A glutamate on a helix of the target, a YbaB/EbfC family nucleoid-associated protein from Glycomyces, lies at the centre of the site addressed by a 125-residue nanobody. Changes in binding reflect how a structure prediction model rates each variant's interface, so structures and outcomes alike are computed, not measured.

Target sequence: MTDRNQSRPDPEAMMARLEQMERDAKATLEKYENLRAQAEAEAVEVTSEDGLLRVKLNADGKVTELGIDERAMRRRQTLGPAIIELIDTAKARHAERMTRMAQEMLGDDLDLSAILNRIQQQ

Starting nanobody: QVQLVESGGGLVQAGGSLRLACIASGRGSDNLPMAWFRQAPGKEREFVAAITGYTGIKYYGESVKGRFTISRDNAKNTVYLQMNRLKPEDTAVYFCAAARRLSGNPMSPSRYDFWGQGTQVTVSS

This is the structural model for those sequences.
Amino acid sequence: MTDRNQSRPDPEAMMARLEQMERDAKATLEKYENLRAQAEAEAVEVTSEDGLLRVKLNADGKVTELGIDERAMRRRQTLGPAIIELIDTAKARHAERMTRMAQEMLGDDLDLSAILNRIQQQ
Amino acid sequence: QVQLVESGGGLVQAGGSLRLACIASGRGSDNLPMAWFRQAPGKEREFVAAITGYTGIKYYGESVKGRFTISRDNAKNTVYLQMNRLKPEDTAVYFCAAARRLSGNPMSPSRYDFWGQGTQVTVSS
Repeated sequence: MTDRNQSRPDPEAMMARLEQMERDAKATLEKYENLRAQAEAEAVEVTSEDGLLRVKLNADGKVTELGIDERAMRRRQTLGPAIIELIDTAKARHAERMTRMAQEMLGDDLDLSAILNRIQQQ
Repeated sequence: QVQLVESGGGLVQAGGSLRLACIASGRGSDNLPMAWFRQAPGKEREFVAAITGYTGIKYYGESVKGRFTISRDNAKNTVYLQMNRLKPEDTAVYFCAAARRLSGNPMSPSRYDFWGQGTQVTVSS
């Protein structure tokens, strides 16, 4: 009994393990791609109560449109703060919508929160 | 320093209505994001409603949506809470709150920097 080292996995078991890892990776990527596609289809748009200010975000949560009605200029001293507040409202809605869409696609799967944290940290 | 004073609380029968008012005063009290919270004895503070400072966007807690309306009168620097179809479960001390920051979670108490003393609302069955 000269060969005492039996820790090496056999090639078939290693290949099966690698194939499973590949399938798992593809499934995860499809979930990410589905979430991105849905986010792109449901872009966030927020309008002030008086209808004079409007902002639109893309799927990544970046501002792509800012509408300012000429009547908003009557209150020009508060225009800057109002625009900041509107953008922050839109970003909060975008973040909430992303969370809800992810939960609806995966049900009670808790792994999704770890995935979302990695996406938001980019 | 910003100061908040609530009024309009009282005793009302179930199904009735009350209107709360919160007057903001002091330096920097204009156009603040403001909210109403409530707390019944032995319970955690519950979000009721909020309104943004400049854009007038409104938020409501699930338990009051459709029955309560928040509004602002900028000329009076006052935020109102119109409470309709009141239930015994609405019995609580109602607090007005305001934030210096323009951003934050409107439903979270930690968002708000200034608080009123509270006004009692009691709904009898």

Numbering is sequential along each chain and follows no antibody scheme. In the starting model, nanobody CDR2 residues T52, G53, Y54 and T55 surround that glutamate, target E85. Binder T55 also forms a backbone hydrogen bond with target loop residue E49, and I57 rests against target T89. From CDR3, L102 and S103 reach target P81, I84 and D88. All replacements are in the nanobody, and each variant is compared with the template, the best design up to that point.

Y59D, in CDR2, is predicted to be helpful. The tyrosine only grazes target T89, whereas the aspartate forms a salt bridge with target R93. Binder I57 also gains packing on target S48, and the K58 backbone gains a hydrogen bond to R93. A short acidic side chain probably suits this basic neighbour better than an aromatic ring does. The variant becomes the template.

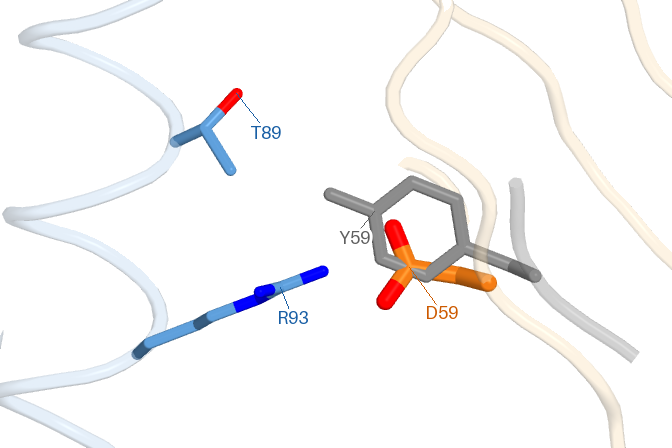
Y59D near target T89 and R93, with the old side chain in gray, the new one in orange and target residues in blue. Here and below, any dashes link polar atoms that lie close in one sampled model; only those that persist from model to model count as bonds in the text.

For S103N, in CDR3, no real change is predicted. Serine and asparagine both pack against target D88, so the larger polar group appears to fit without adding anything. The template keeps serine.

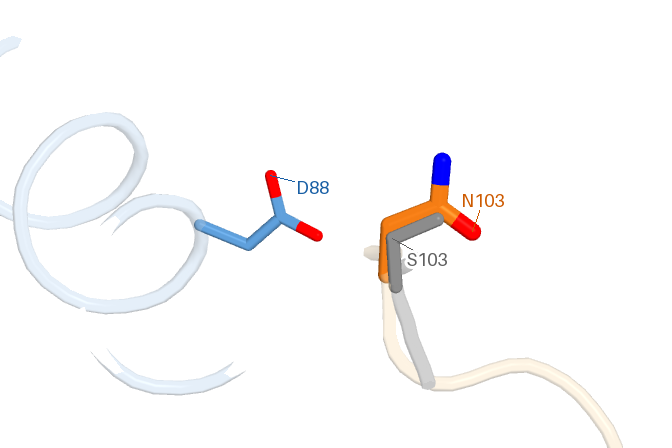
S103N beside target D88.

P33R+T55K, spanning CDR1 and CDR2, brings a large predicted loss and is discarded. In the template, P33 lies at the fringe of target E85, while T55 packs on target S48 and A82 and hydrogen-bonds to E49 and E85. The variant cannot be placed on the target with confidence. Lysine may be too long for the threonine's space despite the nearby acids, although the arginine could also be responsible.

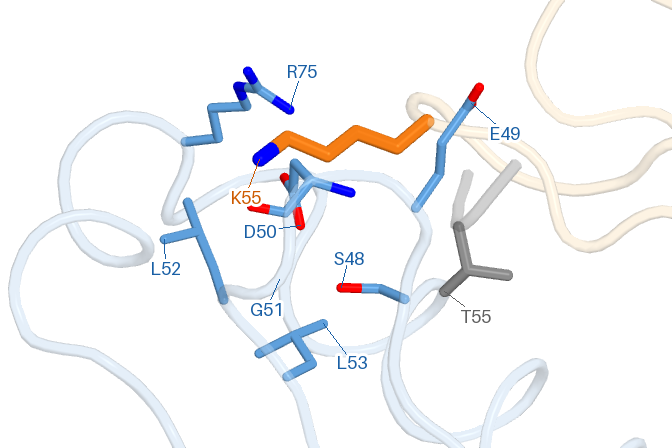
T55K laid onto the template's pose, with target S48, E49, D50, G51, L52, L53 and R75.

G56E, in CDR2, is predicted to be harmless but no improvement. The glycine hardly reaches target E49, and the glutamate packs against it. Any benefit from that contact may be offset by bringing like charges together. Glycine stays.

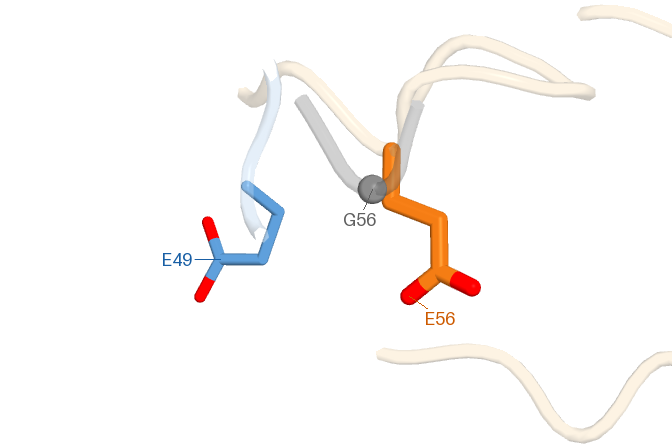
G56E beside target E49.

The CDR2 pair T55S+D59S is predicted to bind about as well as the template and is not adopted. Serine at 55 keeps the hydrogen bonds to target E49 and E85 but gives up packing on S48. Serine at 59 makes no steady contact, and both the salt bridge and the K58 hydrogen bond to target R93 disappear. Binder I57 trades target S48 for L86. The salt bridge thus seems dispensable here, and part of the earlier gain may come from removing the tyrosine.

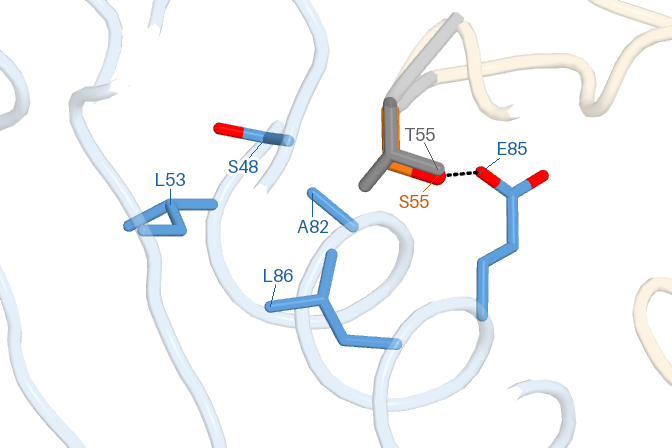
T55S with target S48, L53, A82, E85 and L86.

With S29A+P106V, in CDR1 and CDR3, the predicted effect is positive. Neither position touches the target steadily before or after. Elsewhere, binder K58 loses its hydrogen bond to target R93, and L102 and S103 lose packing on target P81 and D88. These contacts do not explain the gain; altered loop conformation is one possibility. Both replacements enter the template.

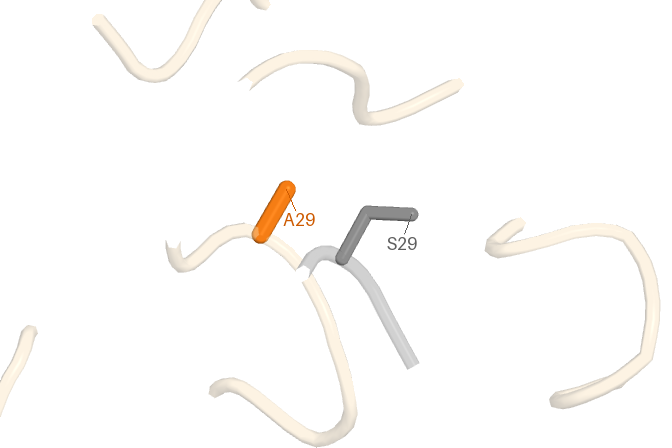
S29A, with no target residue close enough to be drawn.

G104K, in CDR3, is predicted to bind much more weakly and is dropped. Glycine and lysine alike only brush target A92, so the contacts offer no explanation. The loop may need the backbone freedom of glycine, or may lack room for a long charged side chain.

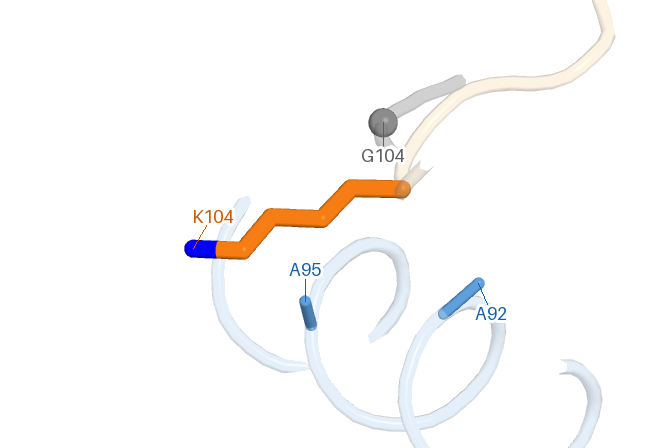
G104K near target A92 and A95.

T52R+T55Y, both in CDR2, is predicted to be very harmful. In the template, both threonines hydrogen-bond to target E85, and T55 also sits against target S48, A82 and L86. With arginine and tyrosine, no reliable binding arrangement emerges. The added bulk probably keeps the loop from closing around E85, though the effects of the two replacements cannot be separated. The threonines are retained.

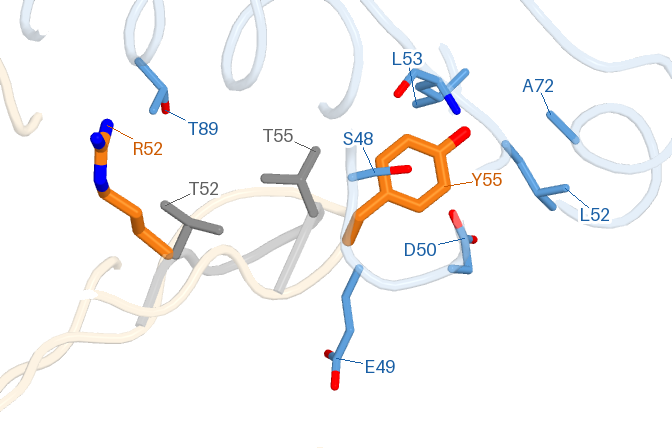
T52R+T55Y laid onto the template's pose, with target S48, E49, D50, L52, L53, A72 and T89.

For G53T+T55L, in the same loop, the predicted effect is strongly negative. Both positions keep their backbone hydrogen bonds to target E85, and leucine still packs on target S48, A82 and L86. Leucine has no hydroxyl, however, and position 55 loses its side-chain bond to E85 and its backbone bond to E49. The nanobody shifts, gaining CDR3 packing but losing the salt bridges from binder K58 to target E49 and from D59 to R93. Hydrophobic contact apparently cannot stand in for the polar bonds, though a branched residue at 53 may also strain the loop. The template is unchanged.

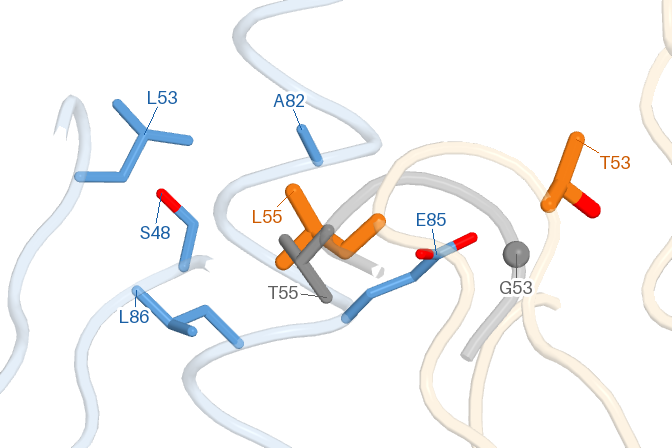
G53T+T55L with target S48, L53, A82, E85 and L86.

Y54F+M107R, in CDR2 and CDR3, leaves predicted binding essentially where it is. Phenylalanine reproduces the tyrosine's packing on target T78, P81, A82 and E85 and its backbone bond to E85, suggesting that the ring matters more than the hydroxyl. Methionine at 107 has no steady contact, and arginine only skims target E96. Binder L102 and S103 gain packing, while T52 loses hold of E85 and D59 loses its salt bridge. Neither replacement is carried forward.

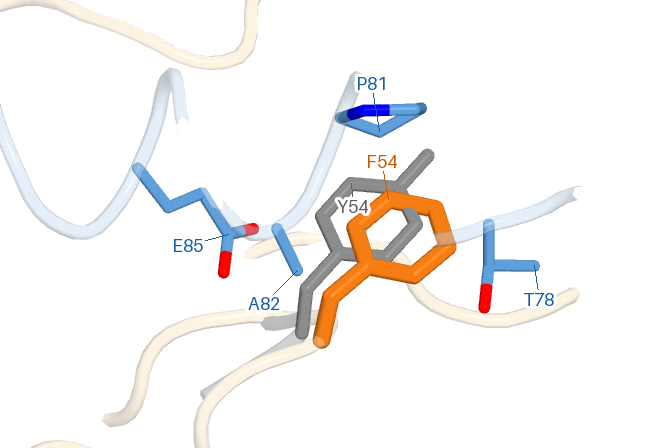
Y54F with target T78, P81, A82 and E85.

Y54F+I57F, within CDR2, is predicted to bind far worse and is set aside. Position 54 again keeps its contacts. Isoleucine at 57 lies against target V46, T47, S48 and T89; phenylalanine keeps these and adds L86, which binder T55 no longer reaches. Since Y54F is tolerated in the preceding pair, I57F is the likelier cause, perhaps because its ring crowds T55.

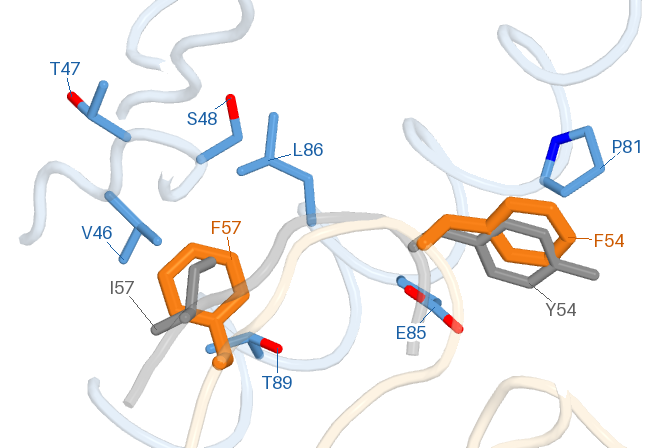
Y54F+I57F with target V46, T47, S48, P81, E85, L86 and T89.

A large loss is predicted for T55H+G56D, at adjacent CDR2 positions. The template's T55 bonds to target E49 and E85 and its G56 lies just within reach of E49, but the variant has no dependable placement. Because an acid at 56 is tolerated in G56E, suspicion falls mainly on the bulky histidine, although aspartate need not behave like glutamate. The pair is not kept.

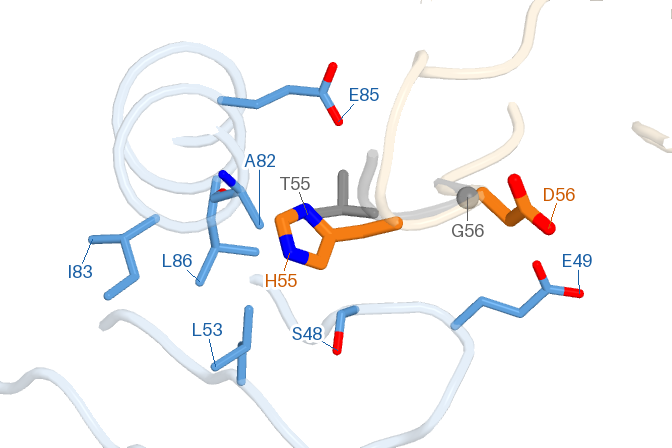
T55H+G56D laid onto the template's pose, with target S48, E49, L53, A82, I83, E85 and L86.

T52H+T55H, also in CDR2, is predicted to bind much more weakly. Both histidines pack on target E85 and hydrogen-bond to target T89, but neither keeps the threonine's side-chain bond to E85. Position 55 also leaves target A82, while binder I57 loses T89 and K58 loses its salt bridge to target E49. The new bonds appear a poor exchange for small hydroxyl groups directed at the glutamate, and the template stands.

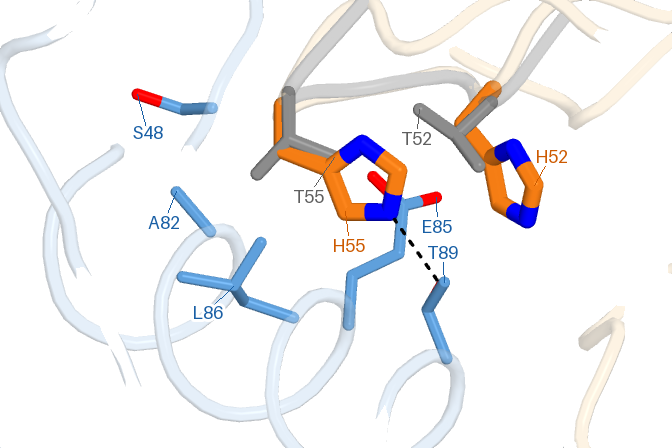
T52H+T55H with target S48, A82, E85, L86 and T89.

The CDR2 combination G56D+I57M is predicted to be severely harmful and is dropped. Aspartate packs against target E49, which glycine scarcely touches. Methionine keeps only target T89, giving up isoleucine's contacts with V46, T47 and S48. The bonds from binder T52 to target E85 and from D59 to R93 also vanish. A compact, branched residue at 57 may brace the loop against the target strand, but the aspartate may share the blame.

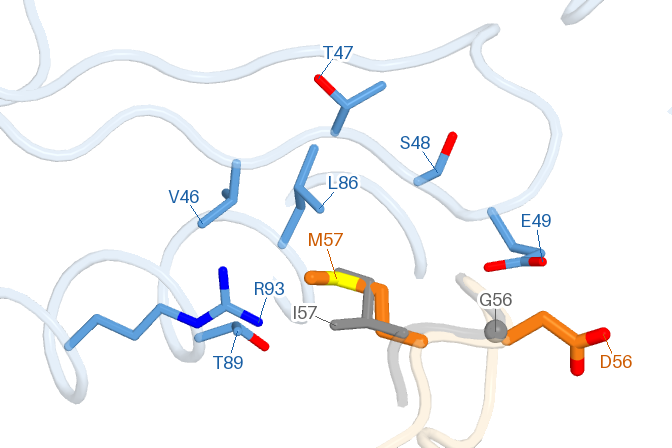
G56D+I57M with target V46, T47, S48, E49, L86, T89 and R93.

L102R+R111N, in CDR3, is predicted to bind more tightly. Leucine makes only glancing contact with target E85, D88 and T89, whereas arginine packs on E85 and T89. Position 111 has no steady contact in either form. A long basic side chain plausibly suits this acidic helix face, although R102 forms no salt bridge and an indirect contribution from R111N is possible. This variant becomes the template.

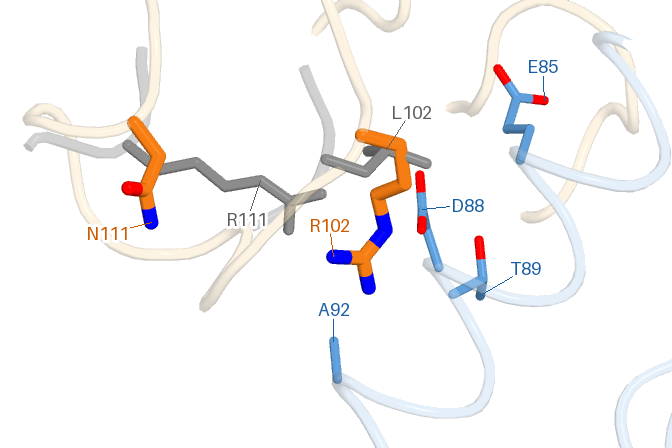
L102R+R111N with target E85, D88, T89 and A92.

T55S on its own, in CDR2, gives a predicted loss. Serine preserves the hydrogen bonds to target E49 and E85 but loses packing on A82 and L86. Binder I57 moves from target S48 to L86, and R102 gains a hydrogen bond to T89. Threonine's methyl group probably fills a small hydrophobic space. The neutral result for T55S+D59S, on an earlier template, suggests that this cost depends on context. Threonine stays.

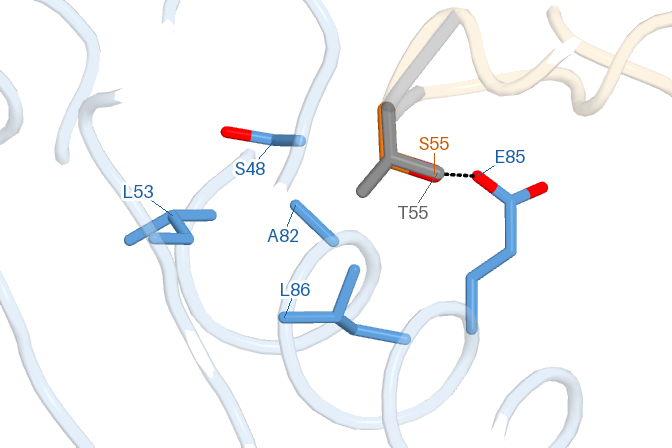
T55S with target S48, L53, A82, E85 and L86.

K58R+R102K, in CDR2 and CDR3, is predicted to bind worse and is not adopted. Arginine at 58 maintains the lysine's salt bridge with target E49, but lysine at 102 loses the arginine's packing on target E85 and T89. The loss therefore more likely arises at 102, where the broad guanidinium group seems to offer something that charge alone does not.

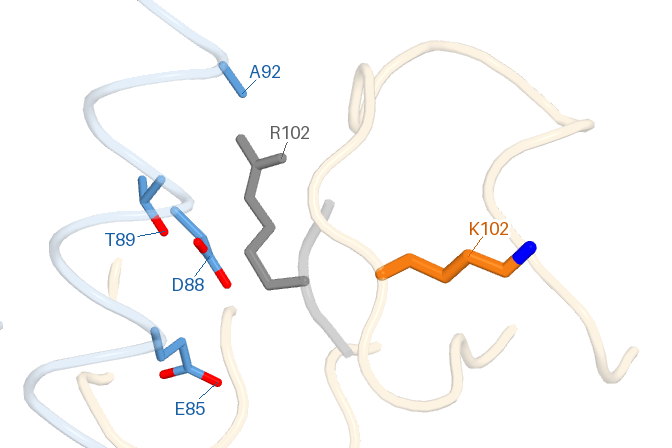
R102K with target E85, D88, T89 and A92.

The best design overall carries S29A+Y59D+L102R+P106V+R111N. It is predicted to bind far better than the starting nanobody, with moderate confidence in the modelled interface.

Final nanobody: QVQLVESGGGLVQAGGSLRLACIASGRGADNLPMAWFRQAPGKEREFVAAITGYTGIKDYGESVKGRFTISRDNAKNTVYLQMNRLKPEDTAVYFCAAARRRSGNVMSPSNYDFWGQGTQVTVSS

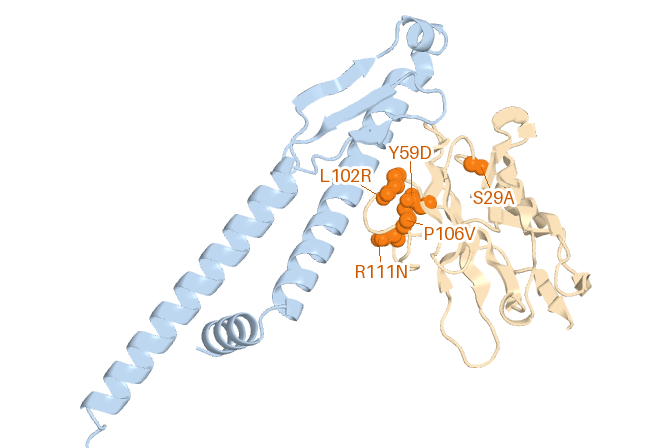
The final complex, with the target in pale blue, the nanobody in pale orange and side chains that differ from the start as orange spheres.

The predictions favor a compact CDR2 wrapped around target E85, with threonine at binder 52, glycine at 53, an aromatic ring at 54 against target T78, P81 and A82, and threonine at 55. That last residue combines a hydroxyl for E85, a methyl group near A82 and L86, and a backbone bond to E49. Isoleucine is preferred at 57, against target V46, S48 and T89. Around this core, the final model pairs opposite charges, binder K58 with target E49, D59 with R93 and R101 with D88, and an arginine at 102 lies along E85 and T89. The changes to avoid are larger side chains at 52, 53 or 55, phenylalanine or methionine at 57, and lysine at 102 or 104. Apart from G104K, these appear only in pairs, so their individual costs remain inferences.